The starting design was a 70-residue minibinder modelled against a nucleotidyltransferase domain-containing protein from Alphaproteobacteria, with its second helix lying along the target. All structures and outcomes described here were computed, not measured.

Target sequence: MTNPARSQLDERVRPKAAKHLRQFSREVNGRFPGQVSKILLFGSRARGDAKSKSDYDVAVVMTAIDDRRAVDHQLADLAYPHILAGVHIRPMSVPASALDGGADRPLIANLKRDGLEVGHGP

Starting design: MKLSKKEKKEMREQADLYRKLIEESRRNFDRALRDADSNDEETEMRLEFYEWYRKRFKRDLKELQKLLRQ

In silico complex, binder last:
Amino acid sequence: MTNPARSQLDERVRPKAAKHLRQFSREVNGRFPGQVSKILLFGSRARGDAKSKSDYDVAVVMTAIDDRRAVDHQLADLAYPHILAGVHIRPMSVPASALDGGADRPLIANLKRDGLEVGHGP
Amino acid sequence: MKLSKKEKKEMREQADLYRKLIEESRRNFDRALRDADSNDEETEMRLEFYEWYRKRFKRDLKELQKLLRQ
Repeated sequence: MTNPARSQLDERVRPKAAKHLRQFSREVNGRFPGQVSKILLFGSRARGDAKSKSDYDVAVVMTAIDDRRAVDHQLADLAYPHILAGVHIRPMSVPASALDGGADRPLIANLKRDGLEVGHGP
Repeated sequence: MKLSKKEKKEMREQADLYRKLIEESRRNFDRALRDADSNDEETEMRLEFYEWYRKRFKRDLKELQKLLRQ
């Protein structure tokens, strides 16, 4: 195998969006080294039923979140250049314990049902 | 000489983009607020997201307009 196989991400989103999502994932890992479990695209973009103007809903699953608002603002700052380039990434932080806890809150249910991996921690 | 004609054109186009994004963020914020159950955690995150971006776009537009006036 000389090139990696196309991912489910490449099957769901256009090449420009996939490039921006992967770059965003690298930027997040650089900003929060050792703190990111995985990064998931979810919502209509992950399901493949998005309208052309839909946001790219991205959950950044983190091992611990001490100050959610501060983290979310930093994620928004990282997403900003991608939005200016036309790829409207809407990030949010999610504690990894929320995925493991078994609670069926709507956000968690959506992530488990539809989440497509965009990136993962080292 | 301050800015070339090409540079001014590009900056005006960027300003137009900021104006569009500001208005889109306002509409998305208002829509999220209208449609929300006030106790919905995802909605609170969405409202904060759009408010943060609207403020950031406004700040950057103001700075760009300042440069265009020089």

Binder residues Met45, Phe49, Trp52, Tyr53 and Phe57 formed a largely aromatic contact face, while Glu41, Glu48 and Arg56 made salt bridges to target Arg105, Arg69 and Asp77, respectively. From the first helix, Tyr18 rested on target Leu84. Each variant was compared with the parent sequence, meaning the best design up to that point.

Consider p.Leu21Ile, in the first helix, where leucine grazed target Ile83, Leu84 and His88. It was predicted to hurt binding severely and was discarded. Isoleucine sat more snugly against target Ile83 and Leu84, so the contacts did not explain the loss, although β-branched residues generally suit helices less well.

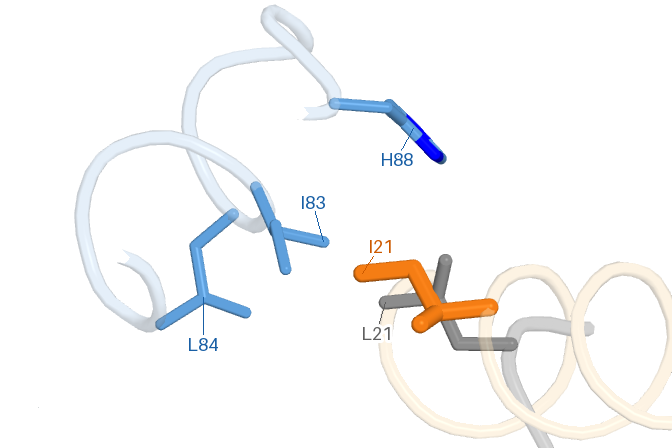
The p.Leu21Ile replacement, old side chain in gray and new in orange, with target Ile83, Leu84 and His88 in blue. These views use one predicted model apiece and draw its polar contacts as dashes; the discussion ignores those that don't recur across predictions.

In the second helix, Met45 lay against target Met92. With p.Met45Arg in place, the binder was predicted to outbind the parent sequence, and this variant became the new parent. Arginine kept that contact, formed a salt bridge with target Asp72 and hydrogen-bonded to the backbone of target Ser93. These gains probably outweighed the cost of lying against the target's positive Arg68.

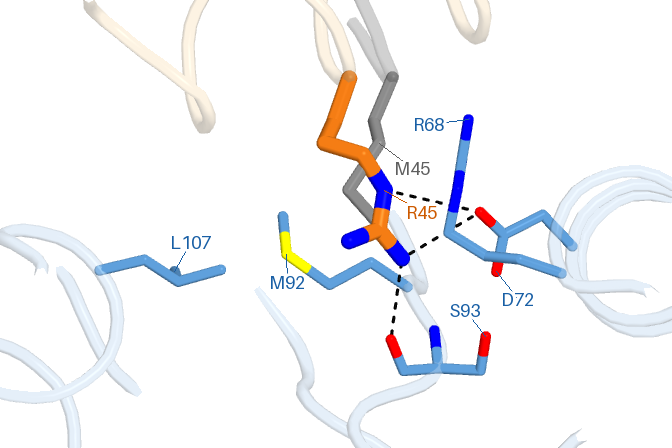
The p.Met45Arg replacement with target Arg68, Asp72, Met92 and Ser93.

The binder's neighboring Arg46 pressed against target Arg90, a like charge. When p.Arg46Gln was made, predicted affinity was preserved, and the parent stood. Glutamine still touched target Arg90, which gained a hydrogen bond from binder Tyr50, but that tyrosine lost its packing against target Asp55, perhaps an even trade.

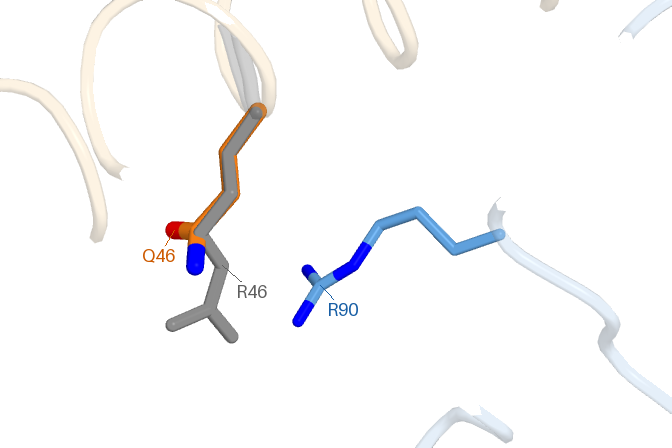
The p.Arg46Gln replacement beside target Arg90.

The replacement p.Asp16Lys reversed a first-helix charge that had no lasting contact with the target. Modelled engagement persisted essentially unchanged, and the parent was kept. Lysine found no partner either, which likely explained the indifference.

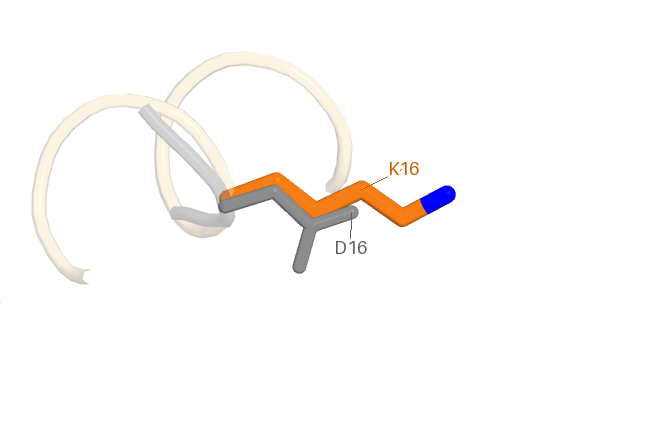
The p.Asp16Lys replacement, with no target residue near enough to draw.

Take p.Tyr53Phe, at a second-helix tyrosine that nestled against target Ala76, Tyr80 and Ile83 and hydrogen-bonded to the Ala76 backbone. It made little difference to predicted binding and was not adopted. Phenylalanine kept the packing without the hydrogen bond, suggesting that the hydroxyl was dispensable.

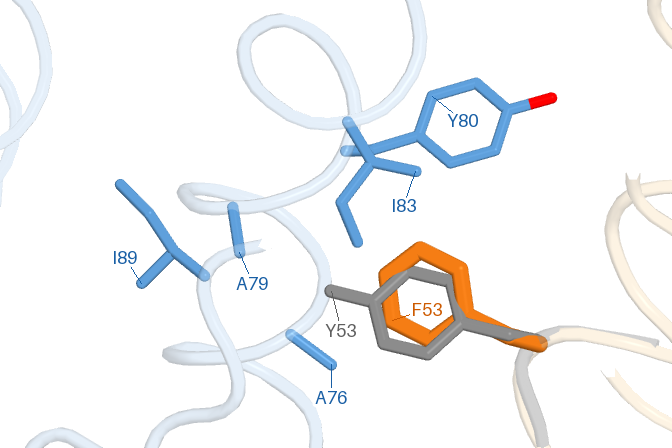
The p.Tyr53Phe replacement among target Ala76, Tyr80 and Ile83.

Binder Glu42, early in the second helix, paired with target Arg90 but lay near the target's negative Asp57. With p.Glu42Gln in place, the binder matched the parent in the prediction, so glutamate stayed. Glutamine leaned on target Leu107, and losing an attraction along with a repulsion may have left the balance level.

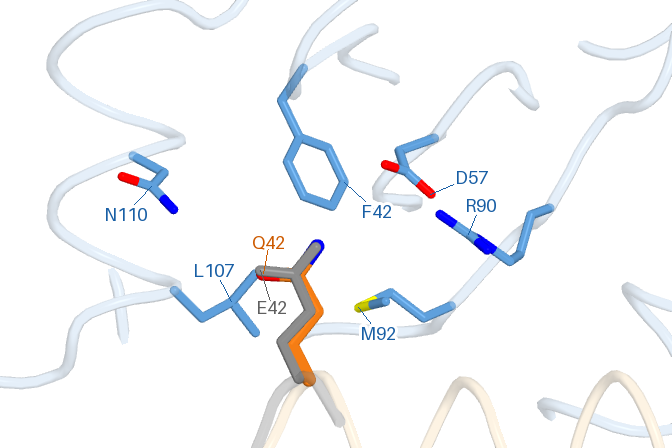
The p.Glu42Gln replacement with target Asp57, Arg90 and Leu107.

Toward the other end of that helix, Asp60 hydrogen-bonded to target Tyr80. When p.Asp60Gly was made, computed affinity fell, and the variant was dropped. Glycine held no contact, and binder Tyr53 lost its hold on target Ala76, although binder Tyr18 now bonded to target Tyr80. The lost contacts and glycine's tendency to loosen helices were both plausible causes.

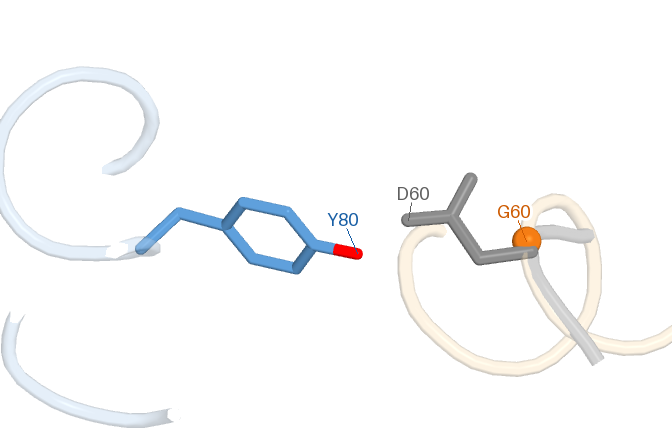
The p.Asp60Gly replacement opposite target Tyr80.

The replacement p.Glu41Val removed a second-helix glutamate that paired with target Arg105 and touched target Leu107. Predicted engagement held steady, and the parent remained. Valine only brushed target Arg105, so this peripheral salt bridge probably contributed little.

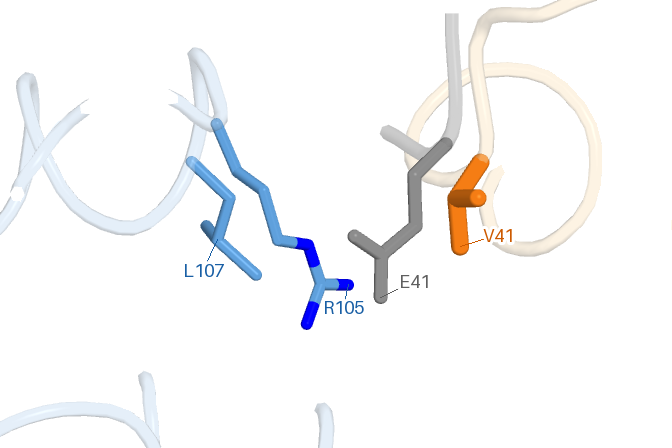
The p.Glu41Val replacement near target Arg105 and Leu107.

Consider p.Arg45Tyr, which replaced the arginine contacting target Arg68, Asp72, Met92 and Ser93. It hurt predicted binding, and arginine was retained. Tyrosine lay against target Arg90, Pro91 and Met92 and hydrogen-bonded to the Pro91 backbone. This apparently could not repay the lost salt bridges, from position 45 to target Asp72 and from binder Glu48 to target Arg68.

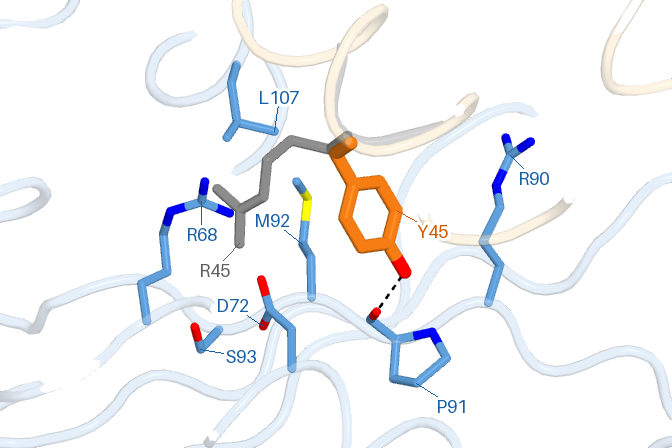
The p.Arg45Tyr replacement with target Asp72, Arg90, Pro91 and Met92.

The replacement p.Arg45Glu reversed the charge of the same arginine, the partner of target Asp72. With it in place, the binder was predicted to underperform the parent by a wide margin, and it was set aside. Glutamate scarcely reached target Arg68 and Met92, and binder Glu48 again lost its bridge to Arg68. Alongside methionine and tyrosine, this suggested that target Asp72 rewarded a positive charge here and repelled a negative one.

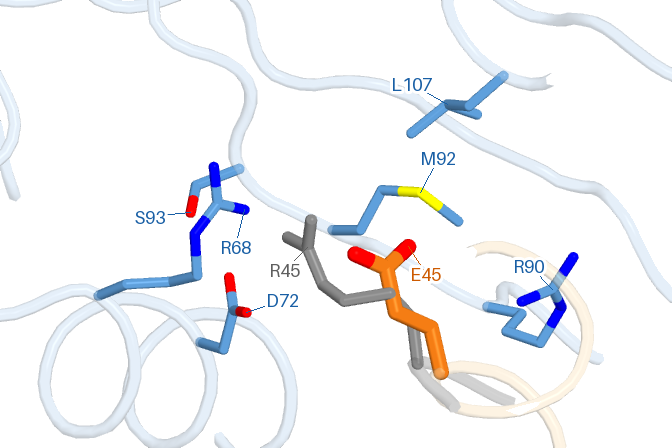
The p.Arg45Glu replacement with target Arg68, Asp72 and Met92.

The variant p.Arg26Lys + p.Arg46Gln altered a first-helix arginine with no stable target contact and the arginine resting on target Arg90. Computed affinity was preserved, and neither replacement was kept. Lys26 stayed out of the interface, while Gln46 still touched target Arg90, consistent with its neutral effect alone.

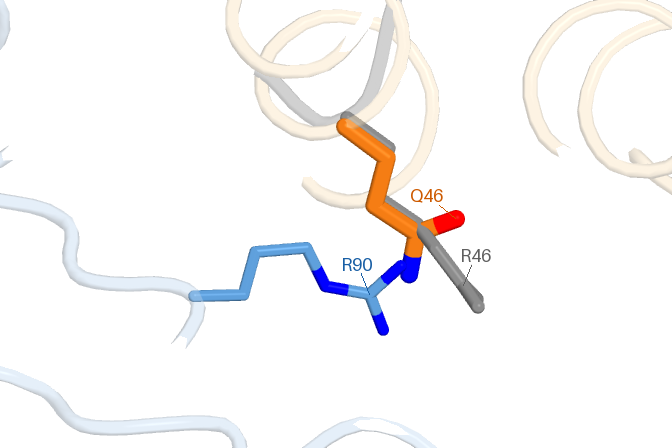
The p.Arg46Gln replacement from this pair, beside target Arg90.

The replacement p.Arg56Glu changed a second-helix arginine that bridged to target Asp77 and lay against target Tyr80. Predicted engagement waned sharply, and the parent stood. The variant could not be placed reliably on the target, so its contacts were unknown, but exchanging a salt bridge for repulsion from target Asp77 was a reasonable explanation.

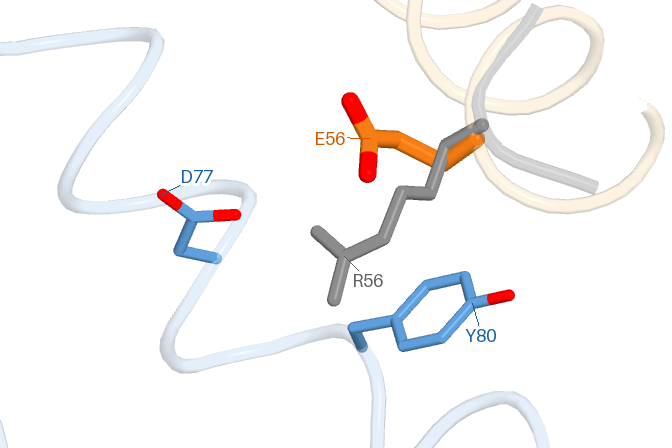
The p.Arg56Glu variant laid onto the earlier design's pose, with target Asp77 and Tyr80.

Take p.Trp52Tyr + p.Tyr53Val, in the middle of the second helix. The tryptophan had covered target His73, Ala76 and Asp77, and the tyrosine had contacted target Ala76, Tyr80 and Ile83. The pair helped predicted binding and joined Arg45 in the new parent sequence. Tyr52 kept the tryptophan's partners and added a hydrogen bond to target Asp77. Val53 only skimmed target Ala76, against which binder Phe49 now settled. The new bond or the repacking may have helped, but neither replacement was tested alone.

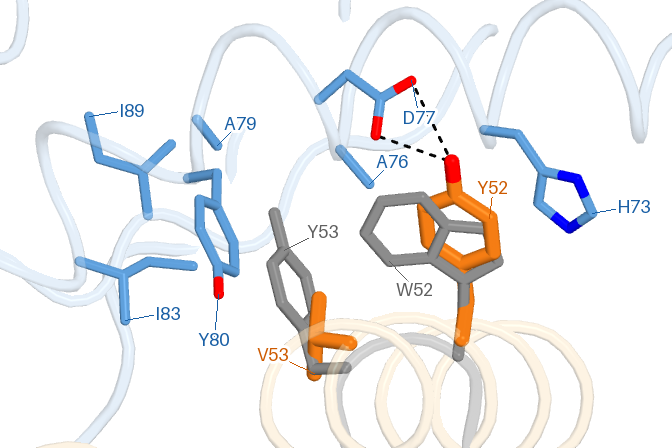
The p.Trp52Tyr + p.Tyr53Val replacements with target His73, Ala76, Asp77 and Tyr80.

Binder Arg46 still rested on target Arg90, while Glu48, on the same helix, bridged to target Arg68 and Arg69 near target Asp72. With p.Arg46Leu + p.Glu48Asp in place, the binder was predicted to match the parent, which was retained. Leucine kept the contact with target Arg90. Aspartate bridged to target Arg69 and hydrogen-bonded to target His73, perhaps offsetting the lost bridge to Arg68.

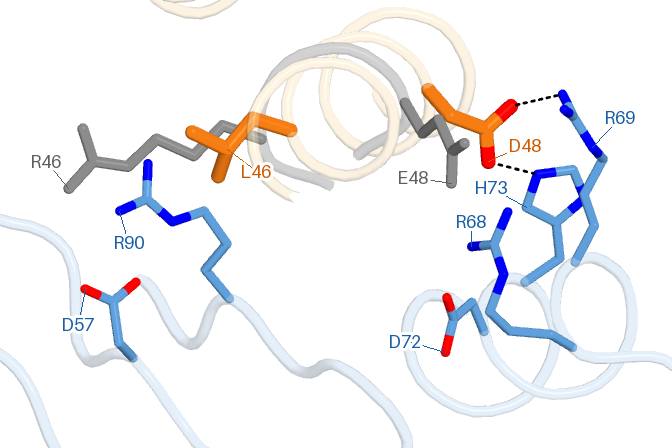
The p.Arg46Leu + p.Glu48Asp replacements with target Arg68, Arg69, His73 and Arg90.

The variant p.Glu42Met + p.Glu48Asp changed the glutamate near target Asp57 and the one paired with target Arg68 and Arg69. Modelled affinity stayed about level, and neither change was carried forward. Methionine reached target Phe42, Met92 and Leu107, and aspartate again engaged target Arg69 and His73. The added hydrophobic contact seemed to bring no net benefit.

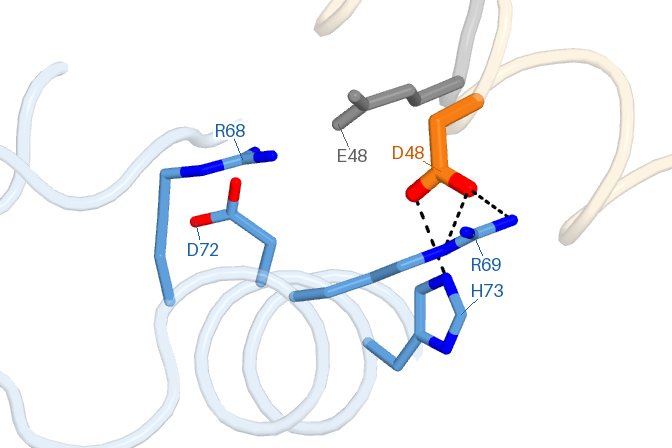
The p.Glu48Asp replacement from this pair, with target Arg68, Arg69 and His73.

The variant p.Tyr18Asp + p.Tyr50Asn removed a first-helix ring resting on target Leu84 and a second-helix tyrosine hydrogen-bonded to target Asp55 and Arg90. Predicted engagement weakened greatly, and both tyrosines were kept. Neither shorter side chain maintained contact with the target, the likely cause, though the loss could not be apportioned between them.

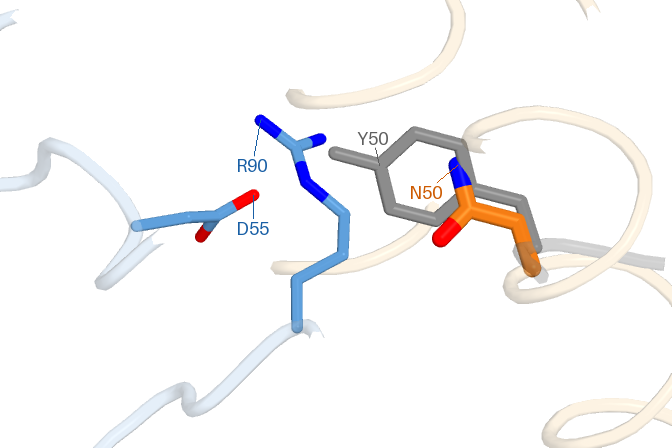
The p.Tyr50Asn replacement with target Asp55 and Arg90.

Consider p.Glu48Asp alone, shortening the partner of target Arg68 and Arg69. It left predicted binding about the same and was not adopted. Aspartate again held target Arg69, gained His73 and gave up Arg68 while escaping the like charge of target Asp72, apparently a balanced exchange.

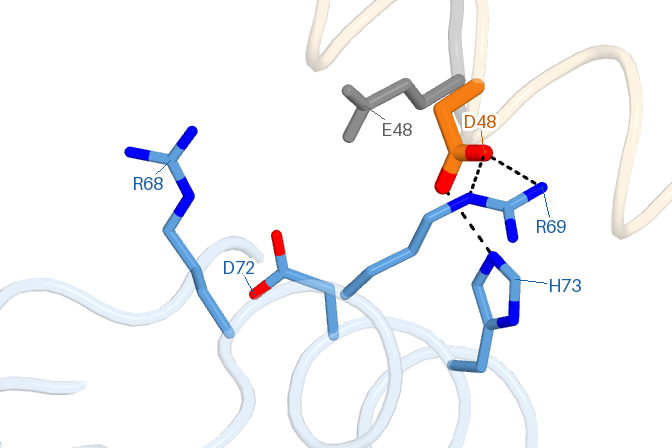
The p.Glu48Asp replacement with target Arg68, Arg69, Asp72 and His73.

The best design overall carried p.Met45Arg + p.Trp52Tyr + p.Tyr53Val. Its interface was modelled with confidence, and its predicted binding was far better than that of the starting design.

Final sequence: MKLSKKEKKEMREQADLYRKLIEESRRNFDRALRDADSNDEETERRLEFYEYVRKRFKRDLKELQKLLRQ

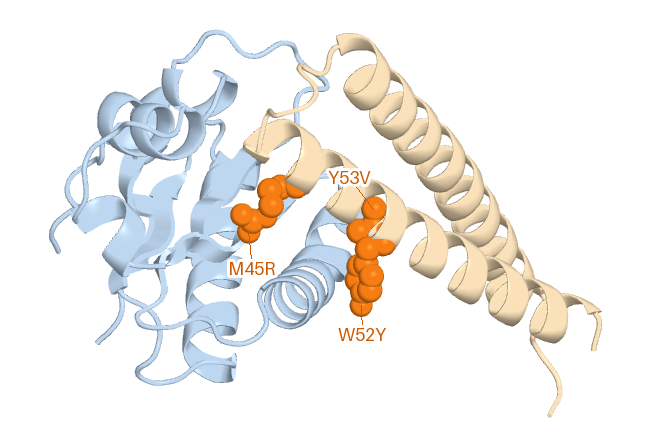
The final complex, with the target in pale blue, the binder in pale orange and side chains that differ from the start as orange spheres.

Against this target, the predictions favored a helix presenting arginines at binder positions 45 and 56 to target Asp72 and Asp77. Between them lay an aromatic center of Phe49, which was never varied, Tyr50 and Tyr52, the last favored together with a smaller valine at 53. They also favored keeping binder Leu21, Asp60 opposite target Tyr80, and the Tyr18 and Tyr50 pair. Binder positions 16, 26, 41, 42, 46 and 48 tolerated the replacements tried. The changes to avoid were glutamate at 45 or 56, tyrosine at 45, isoleucine at 21, glycine at 60, and short polar side chains at 18 and 50 together.